# Fitting a minibinder to a cation:proton antiporter regulatory subunit

The starting design is a 74-residue minibinder that lays four strands against a mostly β-stranded face of its target, a cation:proton antiporter regulatory subunit from Natrialbaceae, or possibly one domain of it.

Target sequence: MDIYESDLRGIGRKFEIELDEKEIYVIIIHNNGRREVYRKDSSSADGEKIMDLSDHEARVMGTILEGAYFQPIRTDSIEAQLSEDVIIEWWTLTKESPILGQTLGETELRSRTGVTISAIIRGDDVISNPNPNTTFHAGDKLVAIGSSDEQDSLEQLLYSAN

Starting design: DDPNFRYRYILVVVLEDGKAVYNKVYPIKSRRELDEIIDYYRREYPDSEIYVFAIINEKGNARLLLIELIRRRR

The predicted pose of the binder on its target:
């Protein structure tokens, strides 16, 4: 997927997005908040306007498109829901997290919650399938797989002193 | 081999009856390695639903992109 951005001085900003299968969309975000969306059959073709949205309409549409449509209680952390019982969530460790400096093994996260930590995002690095000796740092983003109840238990361990 | 191939980490999640029975993250360097992973899971988990994500990490803007869903209709 390729994205091209340009400044439309005095008007707003233009984004051109080439999706797989040669679908090209042009999104114009006006300074007053209006959004226009065009669809193009090729990079050299004139576009056909397919949406003309107020700022409010665009914010509602965007909220639905980004996957907030079926919101569990913690929608801002849920990355994917694969089934009723399998959720992938992202948890960012703050400076106040009680698990900082502990290893994955010392926290006993899996035995205590049932959640699997599949990866840790640390700056530009991805720690794949972290082993029990992996130490938690502030700013780590944990890729967690489990049920809603299991993720609730994990949240308690990550942020609460009990 | 593909100079436009940009995925560096692949998360595979295997579901059976709506429950996660296996998951693993693979660092990869090429489309060929991705195709080999997909072919392996297609053969080894023929009755499972298999989600293949790319882990996209752009300095604090990490997300999952679903790139393959393998499902048997039985």
């Amino acid at each position: 997927m390729d994205i091209y951005e340009s400044d439309l001085r005095g008007i707003g900003r233009k984004f051109e997005i080439e999706l797989d299968e040669k679908e090209i969309y042009v999104i114009i975000i006006h300074n007053n908040g209006r959004r226009e969306v065009y669809r193009k059959d090729s990079s050299s073709a004139d576009g056909e306007k397919i949406m003309d949205l107020s700022d409010h309409e665009a914010r509602v549409m965007g909220t639905i498109l980004e996957g907030a449509y079926f919101q569990p209680i913690r929608t801002d952390s849920i990355e994917a829901q694969l089934s009723e019982d399998v959720i992938i969530e992202w948890w960012t460790l703050t400076k106040e997290s009680p698990i900082l400096g502990q290893t994955l093994g010392e926290t006993e996260l899996r035995s205590r919650t049932g959640v699997t930590i599949s990866a840790i995002i640390r700056g530009d690095d991805v720690i794949s399938n972290p082993n029990p000796n992996t130490t938690f740092h502030a700013g780590d983003k944990l890729v967690a797989i489990g049920s809603s109840d299991e993720q609730d238990s994990l949240e308690q361990l990550l942020y609460s002193a009990n | 081999d593909d100079p436009n191939f940009r995925y560096r980490y692949i998360l595979v999640v295997v579901l059976e009856d709506g429950k996660a029975v296996y998951n693993k993250v693979y660092p990869i360097k090429s489309r060929r390695e991705l195709d080999e992973i997909i072919d392996y899971y297609r053969r080894e988990y023929p009755d499972s639903e298999i989600y293949v994500f790319a882990i996209i990490n752009e300095k604090g803007n990490a997300r999952l992109l679903l790139i393959e869903l393998i499902r048997r209709r039985r």

The binder's Val13, Leu15, Tyr51 and Phe53 gather around the target's Leu82, while its Asn23 and Val25 meet the target's Ser118. All structures and binding effects here are computational predictions, with no experimental measurements behind them. Each design makes one edit to the template, the best binder so far.

## 1. Does proline in place of Leu15 strengthen or weaken the complex?

It weakens the predicted complex greatly. Leu15, on the binder's first strand, rests against the target's Leu82 and Val86, and with proline no reliable binding arrangement emerges. Proline probably both removes that hydrophobic cover and distorts the strand.

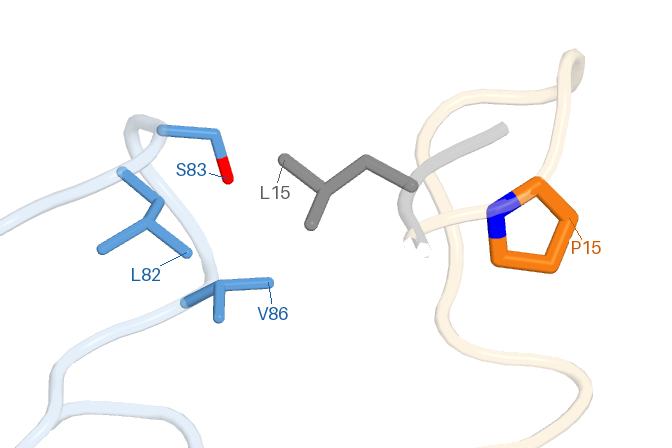
Proline in place of Leu15, overlaid on the earlier pose near target Leu82, Ser83 and Val86, with the old side chain gray, the new one orange and target residues blue. The close-ups each come from a single predicted structure, whose polar contacts are dashed; the discussion ignores those that don't recur across predictions.

## 2. Which way does binding move with methionine in place of Ile55?

Downward, in the prediction. On the third strand, Ile55 grazes the target's Trp90, Ala119 and Ile121. Methionine trades Trp90 for equally faint contacts with Val126 and Val143, so it may give up a strand-friendly branched shape for little return.

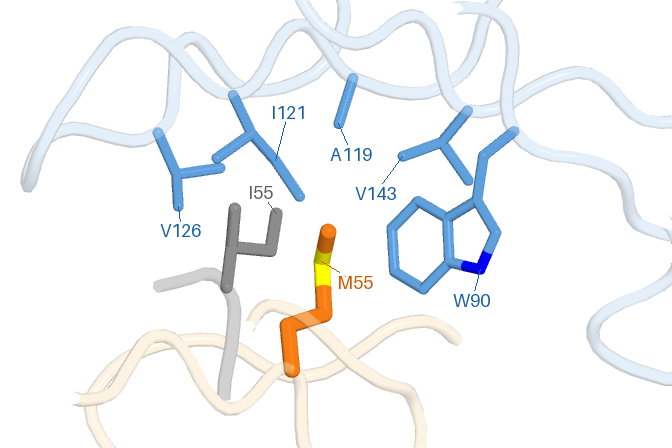
Methionine in place of Ile55, with target Trp90, Ala119, Ile121, Val126 and Val143.

## 3. Could glutamate in place of Tyr51 weaken the interaction?

Yes, the predicted loss is large. Tyr51, on the third strand, lies against the target's Leu82 and hydrogen-bonds to its backbone. The glutamate design finds no dependable pose, plausibly because a charged side chain makes a poor neighbor for leucine.

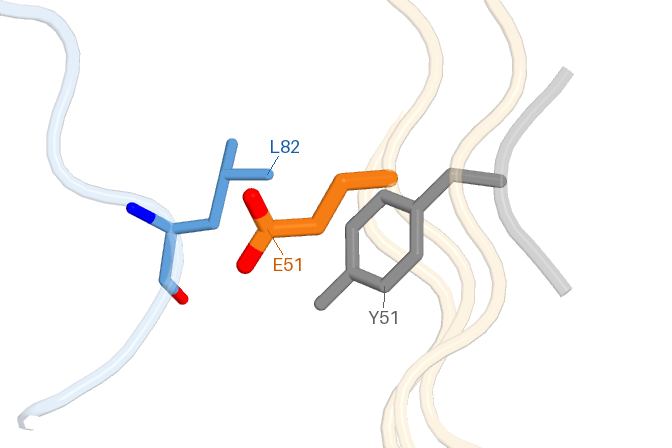
Glutamate in place of Tyr51, with target Leu82.

## 4. Does alanine in place of Gly60 improve binding, or is it a liability?

Neither; it is predicted to be neutral. This loop position exchanges a backbone hydrogen bond to the target's Lys141 for a light touch, and the binder's Ala62 loses the target's Ile121. Both contacts appear dispensable here.

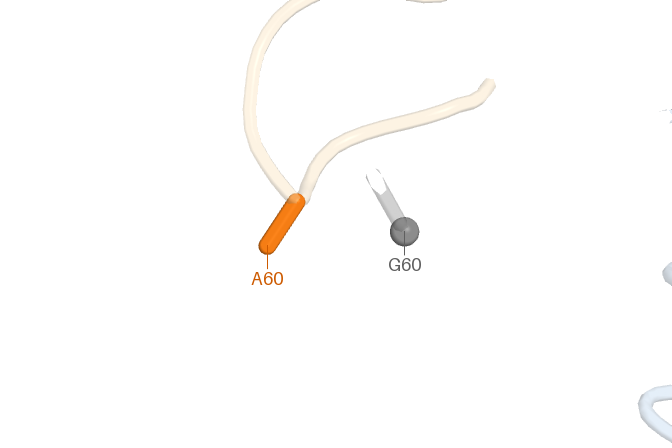
Alanine in place of Gly60, with the old binder overlaid on the new pose.

## 5. With tyrosine in place of Leu34, does the binder retain less affinity?

No, predicted affinity is about the same. This position sits in the binder's helix, and neither side chain keeps lasting contact with the target.

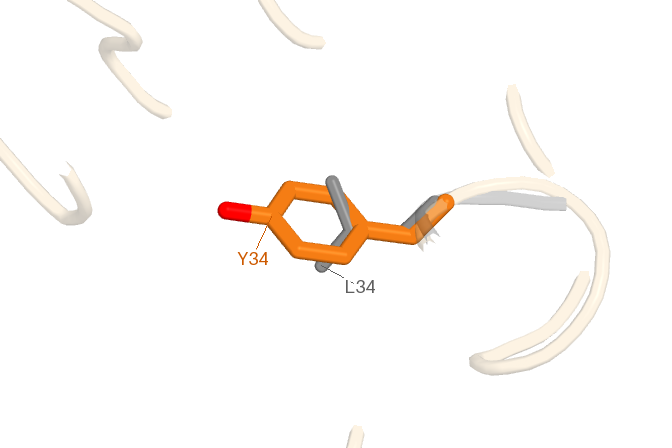
Tyrosine in place of Leu34, with the old binder overlaid on the new pose.

## 6. Does leucine in place of Val25 strengthen or weaken the complex?

It weakens the modelled complex. Val25, on the second strand, nestles against the target's Ser118 and Ser128 and makes a backbone hydrogen bond to Asn129. Leucine keeps the last two but loses Ser118, suggesting that this spot suits a shorter side chain.

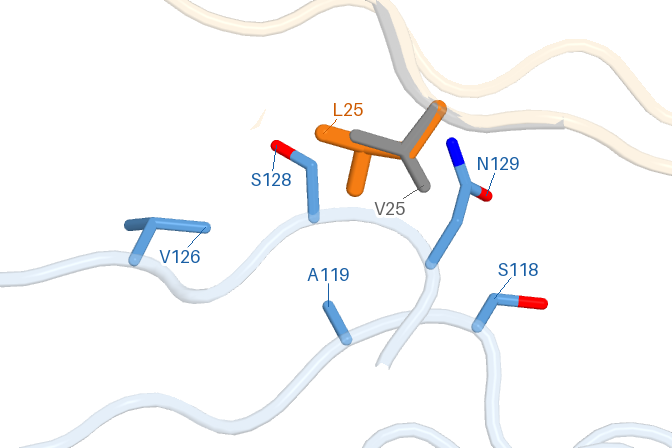
Leucine in place of Val25, with target Ser118, Ala119, Val126, Ser128 and Asn129.

## 7. Which way does binding move with methionine in place of Val25?

Predicted binding moves downward. Like leucine, methionine holds the target's Ser128 and Asn129 but lets go of Ser118. Flexibility apparently cannot substitute for valine's compact branch close to the backbone.

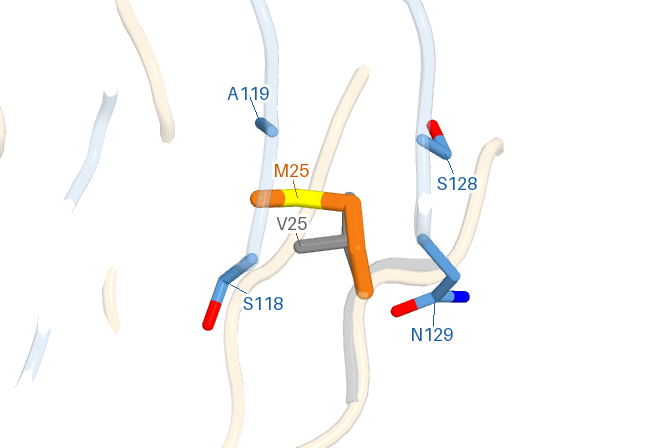
Methionine in place of Val25, with the old binder overlaid on the new pose, near target Ser118, Ala119, Ser128 and Asn129.

## 8. Could tryptophan in place of Lys24 weaken the interaction?

Unlikely; it is predicted to strengthen it. On the second strand, lysine only brushes the target's Asn129, whereas tryptophan settles against it. A broad, rigid ring probably covers this loop residue better than a mobile chain. This design becomes the template.

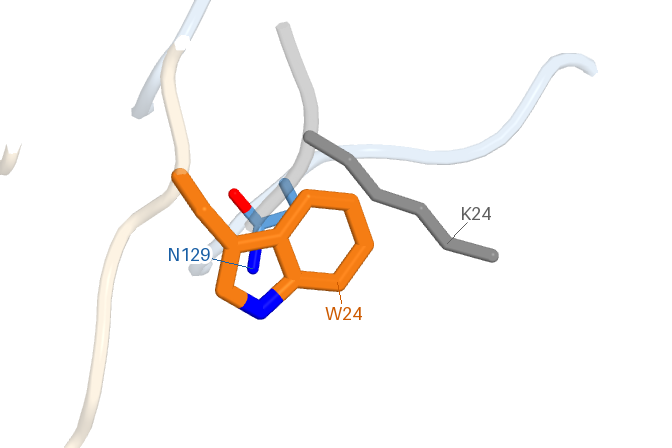
Tryptophan in place of Lys24, with target Asn129.

## 9. Does methionine in place of Ile56 improve binding, or is it a liability?

Neither; computed binding stays about level. Although it lies on the third strand, this position has no persistent target contact with either side chain. The template is unchanged.

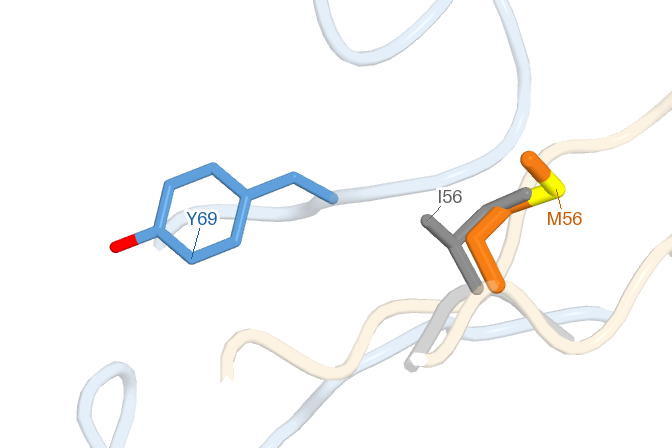
Methionine in place of Ile56, with target Tyr69.

## 10. With isoleucine in place of Tyr9, does the binder retain less affinity?

No, expected affinity is similar. Both first-strand side chains lean on the target's Val126. Elsewhere, the binder's Ile55 takes over from Asn57 against the target's Ile121, and its Leu64 loses a backbone hydrogen bond to the target's Glu79, with little net effect.

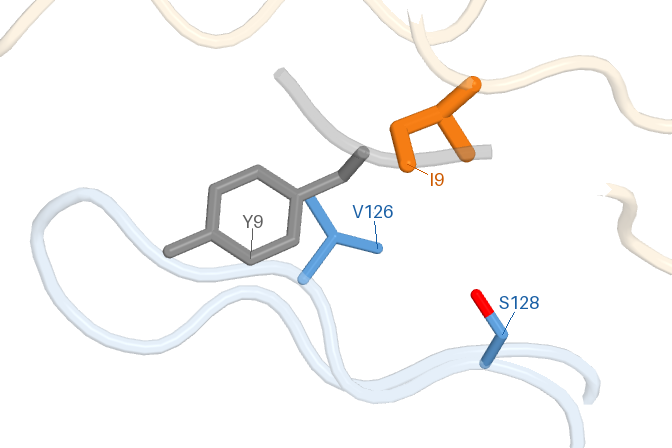
Isoleucine in place of Tyr9, with target Val126 and Ser128.

## 11. Does leucine in place of Ala20 strengthen or weaken the complex?

It strengthens the predicted complex. Alanine, on the second strand, contacts the target's Val86, while leucine reaches Ile145 instead. That hydrophobic pairing seems to outweigh the lost contact between the binder's Phe53 and the target's Ala80. Leu20 joins Trp24 in the template.

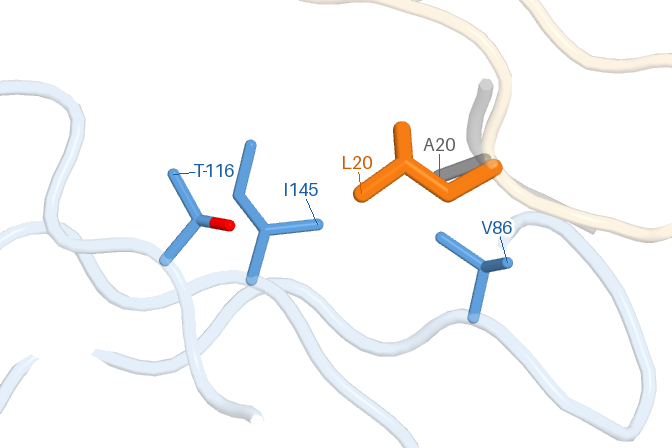
Leucine in place of Ala20, with target Val86, Thr116 and Ile145.

## 12. Which way does binding move with proline in place of Ala62?

Nowhere; the prediction stays flat. This fourth-strand position still touches the target's Trp90, Ile121 and Lys141. Proline, lacking an amide hydrogen, drops the backbone bond to Lys141, and the binder's Asn57 slips off Ile121. The ring's nonpolar surface may compensate.

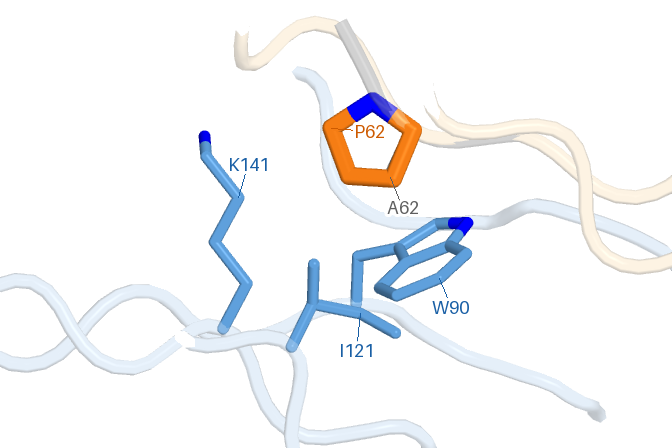
Proline in place of Ala62, with the old binder overlaid on the new pose, near target Trp90, Ile121 and Lys141.

## 13. Could tryptophan in place of Ile55 weaken the interaction?

Yes, it is predicted to. Where isoleucine makes only glancing contacts, tryptophan presses against the target's Trp90, Ala119, Ile121 and Val143. The binder's Phe53 also regains the target's Ala80, and its Arg63 forms a salt bridge with the target's Glu79.

However, the binder's Asn57 and Ala62 both lose Ile121, and Asn57 loses its hydrogen bond to the target's Gly123 backbone. The ring seems to crowd out its neighbors. As with methionine, extra reach here does not pay.

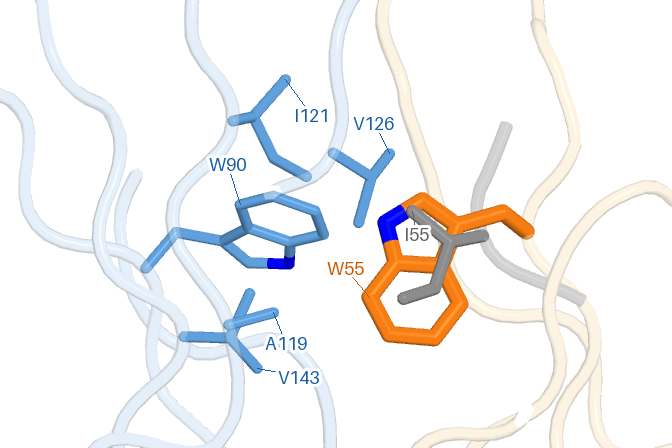
Tryptophan in place of Ile55, with target Trp90, Ala119, Ile121, Val126 and Val143.

## 14. Does histidine in place of Tyr9 improve binding, or is it a liability?

Neither; the modelled effect is neutral. Histidine rests on the target's Val126, as tyrosine and isoleucine do, so this contact appears undemanding about chemistry.

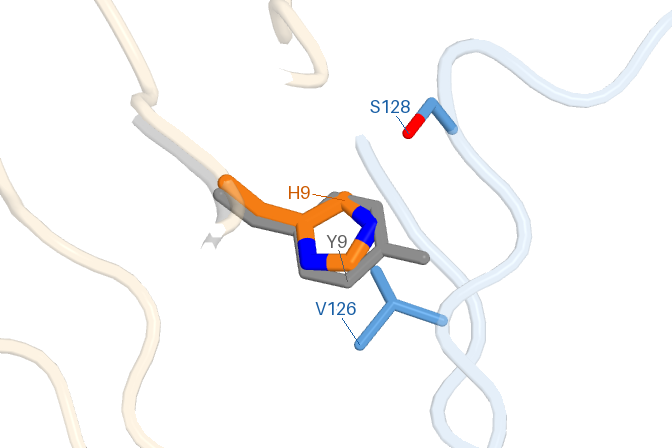
Histidine in place of Tyr9, with target Val126 and Ser128.

## 15. With phenylalanine in place of Leu11, does the binder retain less affinity?

No, predicted affinity holds about steady. This first-strand position switches from the target's Ile145 to Ile88, Ser118 and Val143, while the binder's Val13 replaces Asn23 against Ile145. It looks like an even exchange, and the template keeps Leu11.

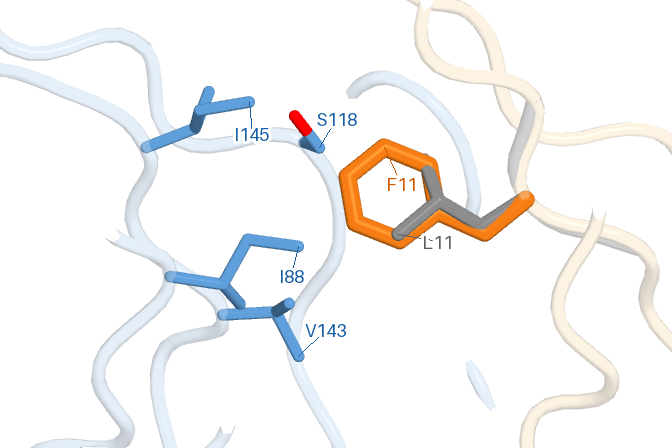
Phenylalanine in place of Leu11, with the old binder overlaid on the new pose, near target Ile88, Ser118, Val143 and Ile145.

## 16. Does valine in place of Leu20 strengthen or weaken the complex?

It weakens the computed complex. Valine contacts the target's Val86, as alanine did, and appears too short to reach Ile145. The binder also shifts, its Leu15 leaving Val86 and its Phe53 regaining the target's Ala80.

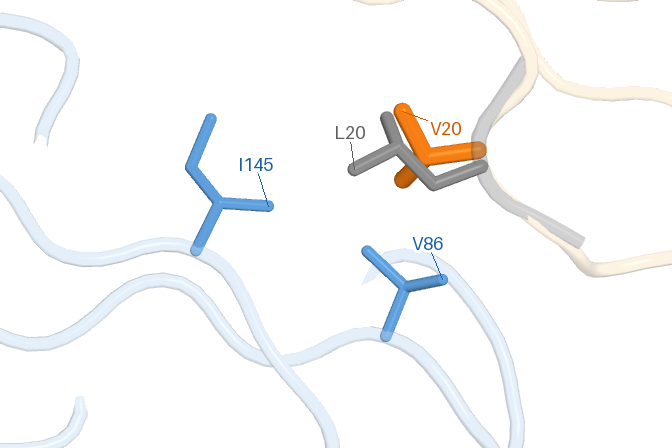
Valine in place of Leu20, with the old binder overlaid on the new pose, near target Val86 and Ile145.

## 17. On the current template, which way does binding move with glutamate in place of Tyr51?

Downward in the prediction, though less steeply than in design 3. Glutamate still touches the target's Leu82 but lacks tyrosine's hydrogen bond to its backbone. The binder shifts, its Leu15 losing the target's Val86 and its Phe53 gaining the target's Ala80. Tyrosine's ring and hydroxyl may together steady the pose.

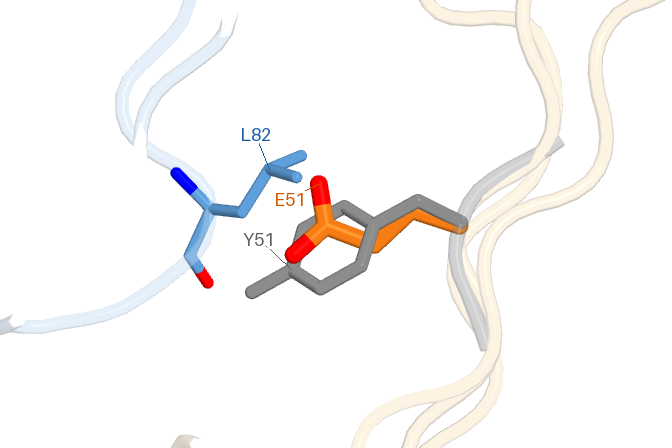
Glutamate in place of Tyr51, with the old binder overlaid on the new pose, near target Leu82.

## What this target wants

The best design is design 11, with leucine in place of Ala20 and tryptophan in place of Lys24. It is predicted to bind better than the start, through a confidently modelled interface.

Final design: DDPNFRYRYILVVVLEDGKLVYNWVYPIKSRRELDEIIDYYRREYPDSEIYVFAIINEKGNARLLLIELIRRRR

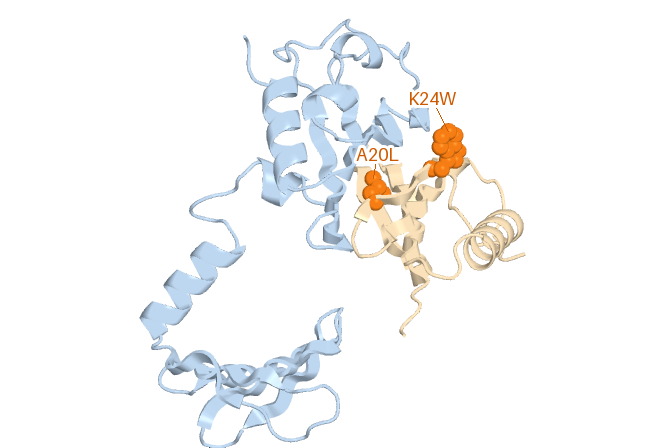
The final complex, with the target pale blue, the binder pale orange and the side chains that differ from the start as orange spheres.

The predictions favor hydrophobic cover for the target's Leu82, Val86 and Ile145. On the binder, that means leucine at 15, tyrosine with its hydrogen bond at 51, and a leucine long enough to reach Ile145 at 20. They also favor a broad aromatic ring at 24 against the target's Asn129, compact valine at 25 beside the target's Ser118, and isoleucine at 55.

The binder's Phe53 and Leu64 cover the target's Ile88, and its Asn23 and Asn57 add hydrogen bonds, though none of these was edited. Binder positions 9, 11, 34, 56, 60 and 62 tolerate the edits tried without a clear gain.

The predictions argue against proline at 15, glutamate at 51, shorter side chains at 20 and longer ones at 25 or 55, even when the longer one touches more of the target.